# Fitting a minibinder to a DUF4157 domain

The site on this bacterial DUF4157 domain-containing protein poses a problem of mixed chemistry. Aliphatic side chains lie along a helix among lysines, arginines and a glutamate, next to a short stretch offering serine hydroxyls and backbone groups. A binder has to bury the greasy surface while keeping those polar neighbors satisfied. Nothing here has been tested at the bench: the structures and all effects on binding are computed.

Target sequence: MISSEQLERLLPLACEWAEQQEKFILENGVPLDREYKNFASSIGVQDIGRVRLLKVDEIPAPKNPQLKSAAEVLGLIGKYTLAITYRHGIYVRADHWYDKKLVVHELCHTMQYERLGGIQPFLEQYLSECLSEGYTNSKLEQEAVIMERLISKHF

Starting binder, a 91-residue minibinder: SEQKIRYGLIYFGQQILDHEELSPEEIAARLVKNYPEEFEGVDEEQLAKLTPLMRRFIDDGPPNLVVTATKMFAAFMKGEGLEEVEKYAKQ

The binder's helix 1 runs along the target from Lys139 to Leu150, and its helix 3 meets target Leu150, Lys153 and His154. The start of helix 4 and the preceding loop reach target Ser41 and Ser42, along with Met147 and Ile151. Each variant is built on, and compared with, the best design so far, which I call the template.

## K87A

Binder Lys87 sits in helix 5 and has no persistent contact with the target. K87A is predicted to strengthen binding, and the variant becomes the template. Ala87 is equally uninvolved, so the contacts do not explain the gain. Alanine's preference for helices, or the removal of a positive charge, might contribute.

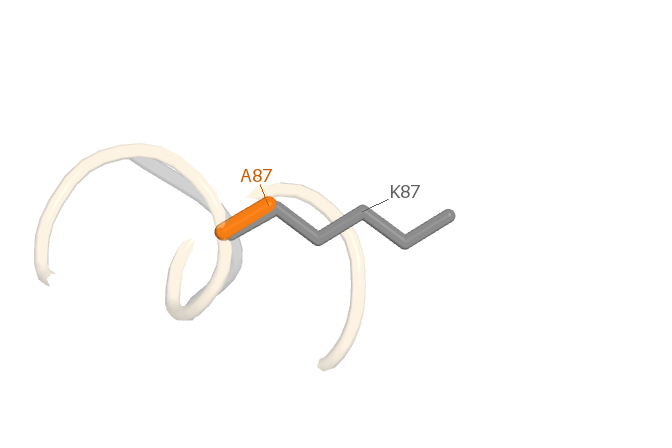
K87A, with no target residue near enough to draw; in the close-ups the old side chain is gray, the new one orange and target residues blue. Each close-up shows one of several predicted models, with close polar atoms joined by dashes; the discussion ignores those that don't recur across predictions.

## L17V

Binder Leu17, in helix 1, rests against target Arg149 and Leu150. With L17V, modelled binding worsens sharply. Val17 still meets Arg149 but no longer reaches Leu150. Farther away, binder Ile10 leaves target Ile146 and Met147, and binder Glu38 loses its salt bridge to target Lys139, which binder Tyr11 now touches. Valine is shorter and less comfortable in a helix, so it probably seats this segment poorly.

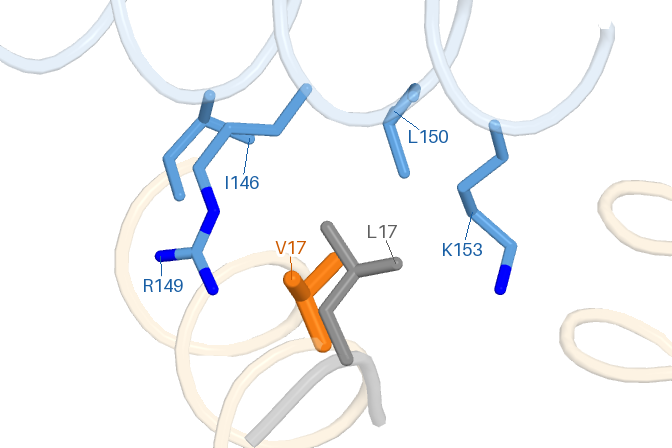
L17V beside target Ile146, Arg149, Leu150 and Lys153.

## D60Y

Binder Asp60, in helix 3, only grazes target His154. With D60Y installed, the design is expected to be an inferior binder. The ring makes no more of His154 than the carboxylate did, while the binder's Ile10 and Glu38 lose target Met147 and Lys139, respectively. Nothing local accounts for those distant losses.

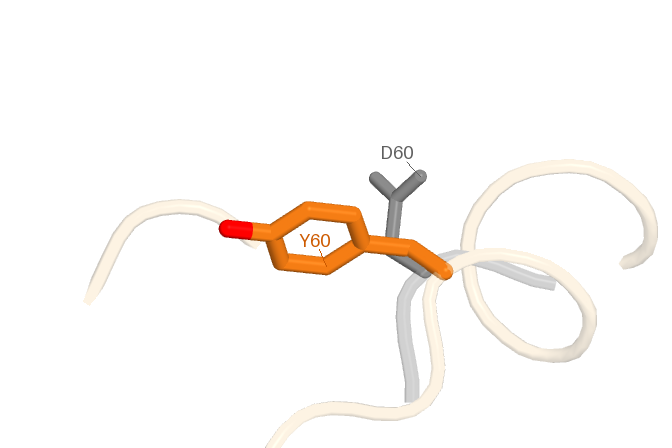
D60Y, with no target residue within drawing distance.

## V66T

Binder Val66, in helix 4, lies against target Met147 and Ile151, and its backbone hydrogen-bonds to target Ser42. The bottom line on V66T is much poorer predicted binding.

Thr66 hydrogen-bonds to the backbone of target Ser42 and Ile43 and keeps Met147, but gives up Ile151. Binder Val67 loses its backbone bond to Ser42, and binder Ile10 leaves Met147. Threonine has nearly valine's shape, which suggests that polarity is the trouble: the hydroxyl finds partners at the expense of the existing packing and backbone pairing.

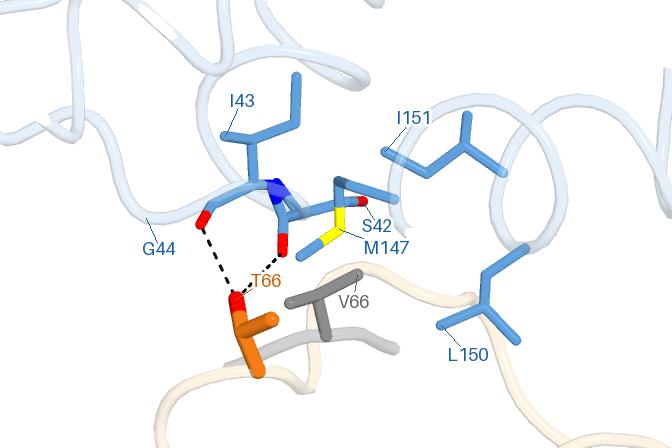
V66T among target Ser42, Ile43, Gly44, Met147, Leu150 and Ile151.

## E2D

Binder Glu2, at the start of helix 1, brushes target Arg115. The E2D substitution seems to hurt predicted binding a great deal. Asp2 has no lasting target contact, and the salt bridge from binder Glu38 to target Lys139 disappears. A shorter acid may offset Arg115 less well, but so marginal a contact hardly explains so large an effect.

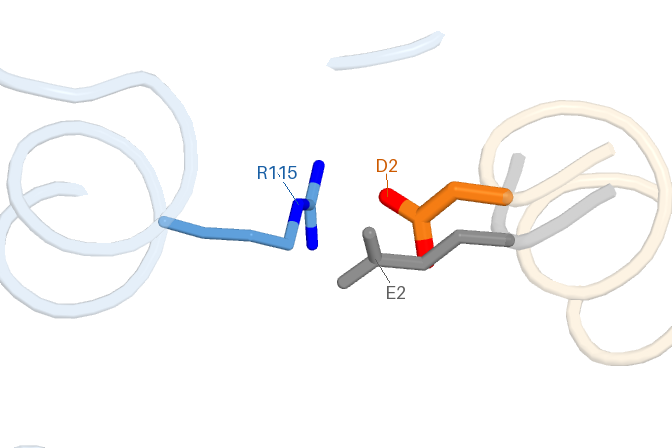
E2D near target Arg115.

## Y7R

Binder Tyr7, in helix 1, leans on target Lys139. Y7R greatly weakens computed binding. Arg7 still lies against the lysine, but binder Glu38 no longer pairs with it. Setting a long, positive side chain beside another is the likely cost.

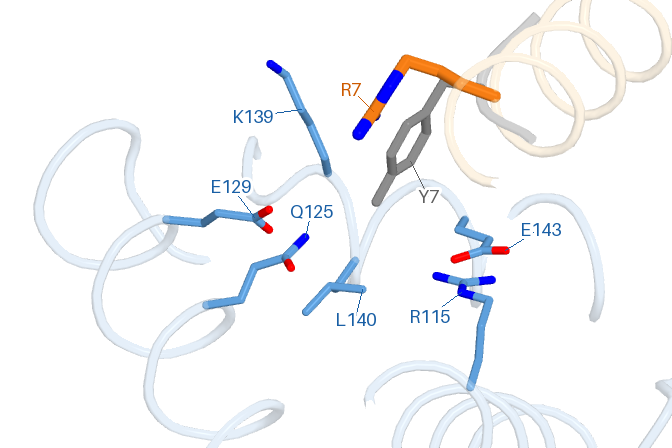
Y7R with target Arg115, Lys139, Glu143 and their neighbors.

## L17I, I58M, D59E and N64D

Binder Leu17 contacts target Arg149 and Leu150. In the binder's helix 3, Ile58 covers target Leu150 and Lys153 and makes a backbone hydrogen bond to His154, while Asp59 forms a salt bridge with Lys153. Binder Asn64, in the following loop, hydrogen-bonds to target Ser41.

When L17I, I58M, D59E and N64D come together, predicted binding falls steeply. The variant cannot be placed reliably on the target, so there are no new contacts to read. Each substitution looks conservative, but all alter interface residues, and none can be blamed individually.

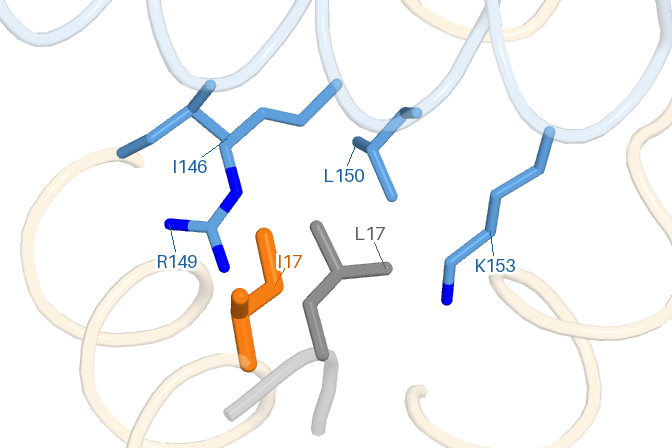
L17I, one of this variant's substitutions, with target Ile146, Arg149, Leu150 and Lys153.

## D59I

Binder Asp59 supplies helix 3's salt bridge to target Lys153. With D59I installed, the model gives a far inferior binder, whose position on the target is uncertain. Isoleucine cannot pair with a lysine's charge, so the ion pair may help anchor this edge. The preceding variant kept an acid here, but its other substitutions prevent a clean comparison.

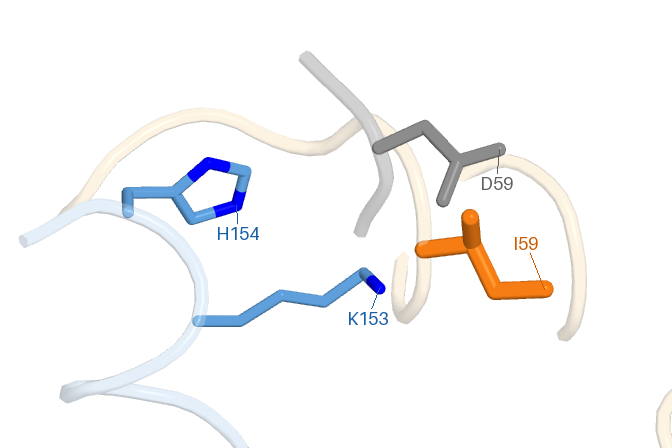
D59I next to target Lys153 and His154.

## R6K, Y7E, L17E and V67T

Binder Arg6, in helix 1, forms a salt bridge with target Glu143 and lies against the like-charged Arg115. Binder Tyr7 touches target Lys139, and binder Leu17 touches Arg149 and Leu150. Binder Val67, in helix 4, rests on target Ser42, with a hydrogen bond joining their backbones.

The verdict on R6K, Y7E, L17E and V67T is much poorer modelled binding. No dependable arrangement of the complex emerges. A carboxylate at 17 could suit Arg149 yet be awkward against Leu150, though this variant cannot separate that from the other changes.

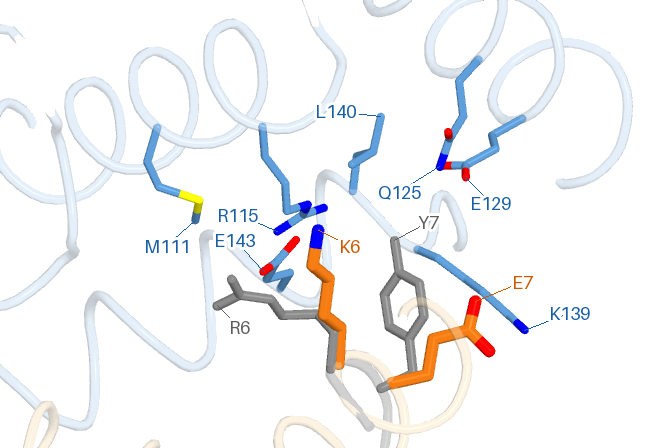
R6K and Y7E, overlaid on the template's pose, near target Arg115, Lys139 and Glu143.

## V67T

Here binder Val67, with its side-chain contact and backbone bond to target Ser42, is changed alone. V67T appears to hurt computed binding. Thr67 only skims target Ser41 and Ser42, and the backbone bond is gone. Binder Arg6 and Ile10 also slip off target Arg115 and Met147, respectively. Even beside serines, a hydroxyl seems a poor exchange for valine's snug fit.

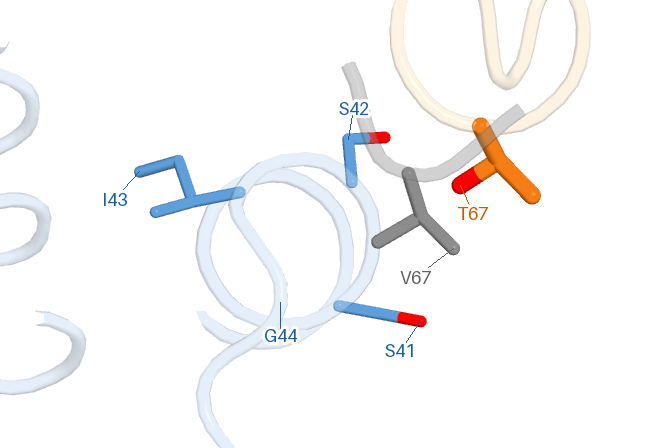
V67T beside target Ser41, Ser42, Ile43 and Gly44.

## Y7N

Binder Tyr7 lays its ring against target Lys139. Y7N is predicted to strengthen binding greatly, and it joins K87A in the template.

Asn7 keeps the contact, and its neighbors rearrange. Binder Tyr11 now reaches Lys139, and binder Ile10 trades target Ile146 and Met147 for Lys139 and Gln142. Binder Arg6 lies less closely against target Glu143, though their salt bridge survives. A small, neutral side chain plausibly lets helix 1 settle around the lysine, whereas tyrosine is bulky and arginine adds like charge as well as bulk.

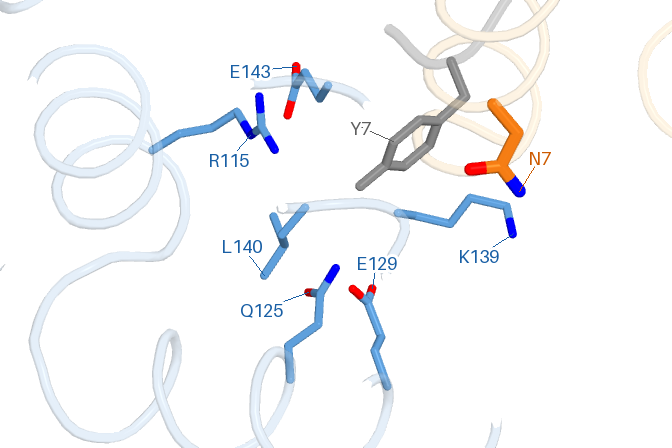
Y7N with target Arg115, Lys139, Glu143 and surrounding residues.

## D18Y

Binder Asp18, in helix 1, forms a salt bridge with target Arg149. On making D18Y, modelled binding worsens. Tyr18 lies against the arginine, and binder Leu17 picks up target Ile146. Aromatic rings often associate well with arginine, but here the added packing apparently does not repay the lost charge pairing.

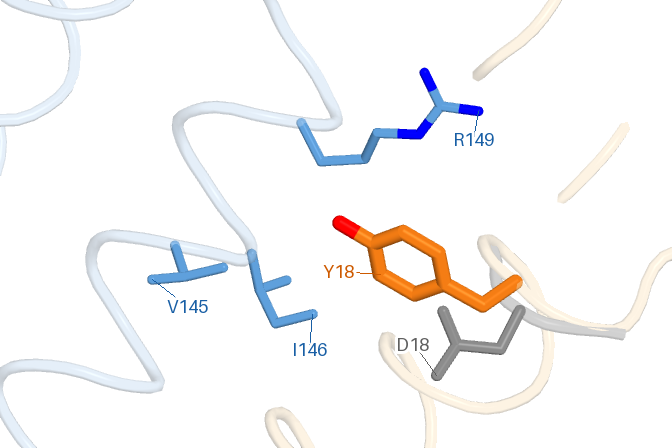
D18Y near target Val145, Ile146 and Arg149.

## V66I

In the current template, binder Val66 nestles among target Ile43, Met147, Leu150 and Ile151, its backbone bonded to Ser42. With V66I installed, the design is expected to be a far inferior binder.

Ile66 keeps all those partners and engages Ser42 more extensively. However, binder Val67 loses target Ile43, and binder Ile10 loses target Lys139. The pocket is probably already full, so an extra methylene improves local contact while nudging the rest of the binder out of place.

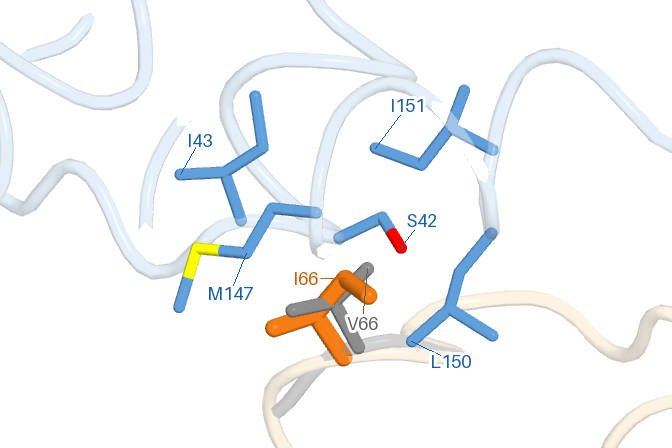
V66I among target Ser42, Ile43, Met147, Leu150 and Ile151.

## V66P

Binder Val66 contributes both its side chain, in that same pocket, and a backbone bond to target Ser42. V66P comes down to much poorer predicted binding.

Pro66 touches target Ser42, Leu150 and Ile151, but loses Ile43, Met147 and the hydrogen bond. Binder Asn64 and Leu65 also lose their bonds to target Ser41 and Ser42, respectively. Proline has no amide hydrogen and constrains the backbone, which likely disrupts this whole stretch.

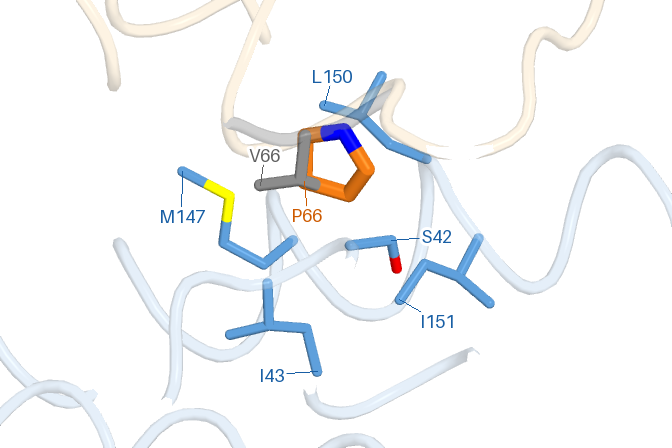
V66P with target Ser42, Ile43, Met147, Leu150 and Ile151.

## R6Y, I10T, Y11V and V66A

In helix 1, binder Arg6 pairs with target Glu143 and abuts Arg115, binder Ile10 contacts target Lys139, Gln142 and Glu143, and binder Tyr11 touches Lys139. Binder Val66 fills the hydrophobic pocket. Together, R6Y, I10T, Y11V and V66A seem to hurt computed binding.

Tyr6 stays against Arg115, free of the repulsion but without the salt bridge. Thr10 exchanges Lys139 for target Ile146, and Val11 falls out of contact. Ala66 retains its backbone bond but, of the pocket residues, reaches only target Ile151. Reduced packing is a reasonable explanation, although the cost cannot be assigned to one substitution.

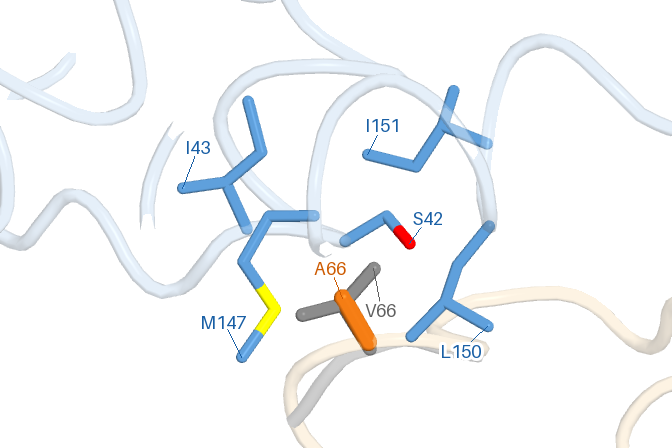
V66A, one of this variant's substitutions, with target Ser42, Ile43, Met147, Leu150 and Ile151.

## L9F, G13I, N64Q and E84A

In the binder's helix 1, Leu9 makes no regular target contact and Gly13 just approaches target Ile146. Binder Asn64 hydrogen-bonds to target Ser41, while binder Glu84, in helix 5, is off the interface. L9F, G13I, N64Q and E84A together strengthen predicted binding, and all are carried into the template.

Phe9 now reaches Ile146, Ile13 covers both Ile146 and target Leu150, and binder Ile10 regains Ile146. Gln64 keeps the hydrogen bond and also rests against Ser41, while Ala84 remains uninvolved. Better burial of the target's hydrophobic ridge is an attractive explanation, but no variant isolates any of these substitutions.

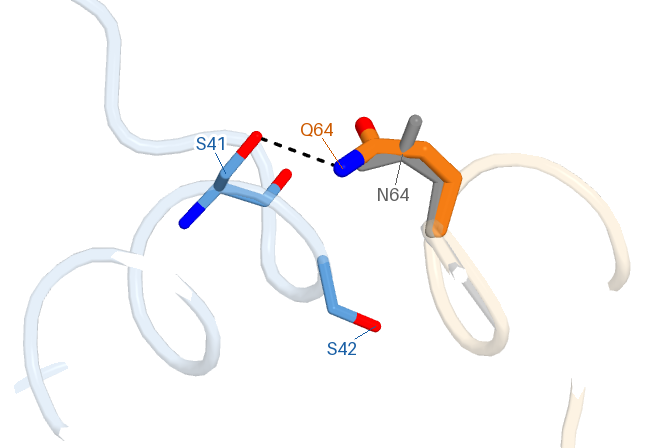
N64Q, one of this variant's substitutions, beside target Ser41 and Ser42.

## V67Y

Binder Val67 still meets target Ser42 through both side chain and backbone. With V67Y, modelled binding declines. Tyr67 preserves the backbone bond but loses the side-chain contact and gains no other. Taken with V67T, this suggests a preference for a compact, nonpolar residue.

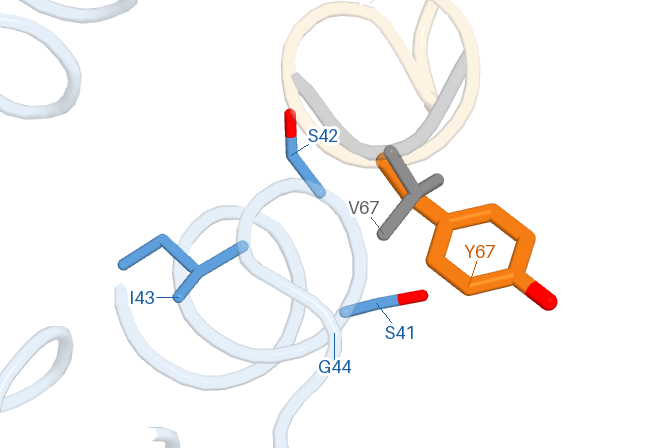
V67Y near target Ser41, Ser42, Ile43 and Gly44.

## The resulting design

The best design overall carries Y7N, L9F, G13I, N64Q, E84A and K87A. It is predicted to bind far better than the starting binder, and its interface is modelled with confidence.

Final sequence: SEQKIRNGFIYFIQQILDHEELSPEEIAARLVKNYPEEFEGVDEEQLAKLTPLMRRFIDDGPPQLVVTATKMFAAFMKGEGLEAVEAYAKQ

Binder Tyr11 now hydrogen-bonds to target Lys139, and binder Glu20 joins Asp59 in pairing with target Lys153. The salt bridges from binder Glu38 to Lys139 and from binder Arg6 to target Glu143 are absent, so neither seems essential.

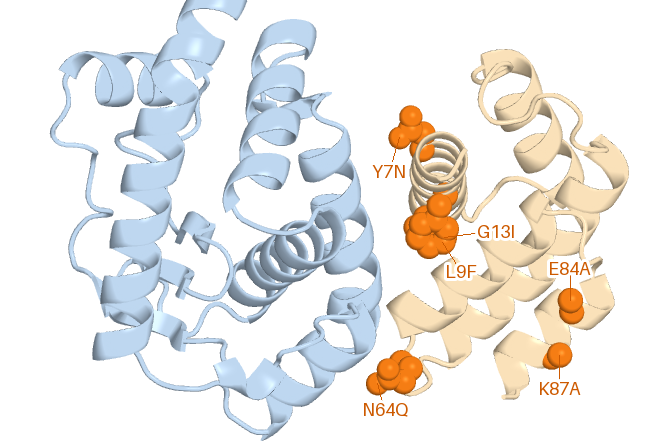
The final complex, with the target pale blue, the binder pale orange and side chains that differ from the start shown as orange spheres.

## What this target wants

The predictions favor hydrophobic cover over target Ile146 and Leu150, supplied by binder Phe9, Ile10, Ile13, Leu17, Ile58 and Leu65. Leucine suits position 17 better than valine, while the support for Phe9 and Ile13 comes only from a combined variant.

Fit appears especially strict at binder position 66, where valine occupies the pocket of target Ile43, Met147, Leu150 and Ile151. Threonine, isoleucine and proline each carry a large predicted cost there. Valine is also favored at 67, with the binder backbone from 65 to 67 free to bond to target Ser42 and a side-chain amide at 64 facing Ser41.

Around the rim, the models prefer aspartates at binder positions 18 and 59, opposite target Arg149 and Lys153, and the small, neutral asparagine at 7, beside target Lys139. They also favor keeping binder Glu2 and Asp60, for less clear reasons. The things to avoid are bulk or positive charge at position 7, trading the rim aspartates for hydrophobic or aromatic groups, and changing the size or polarity of the valines that begin helix 4.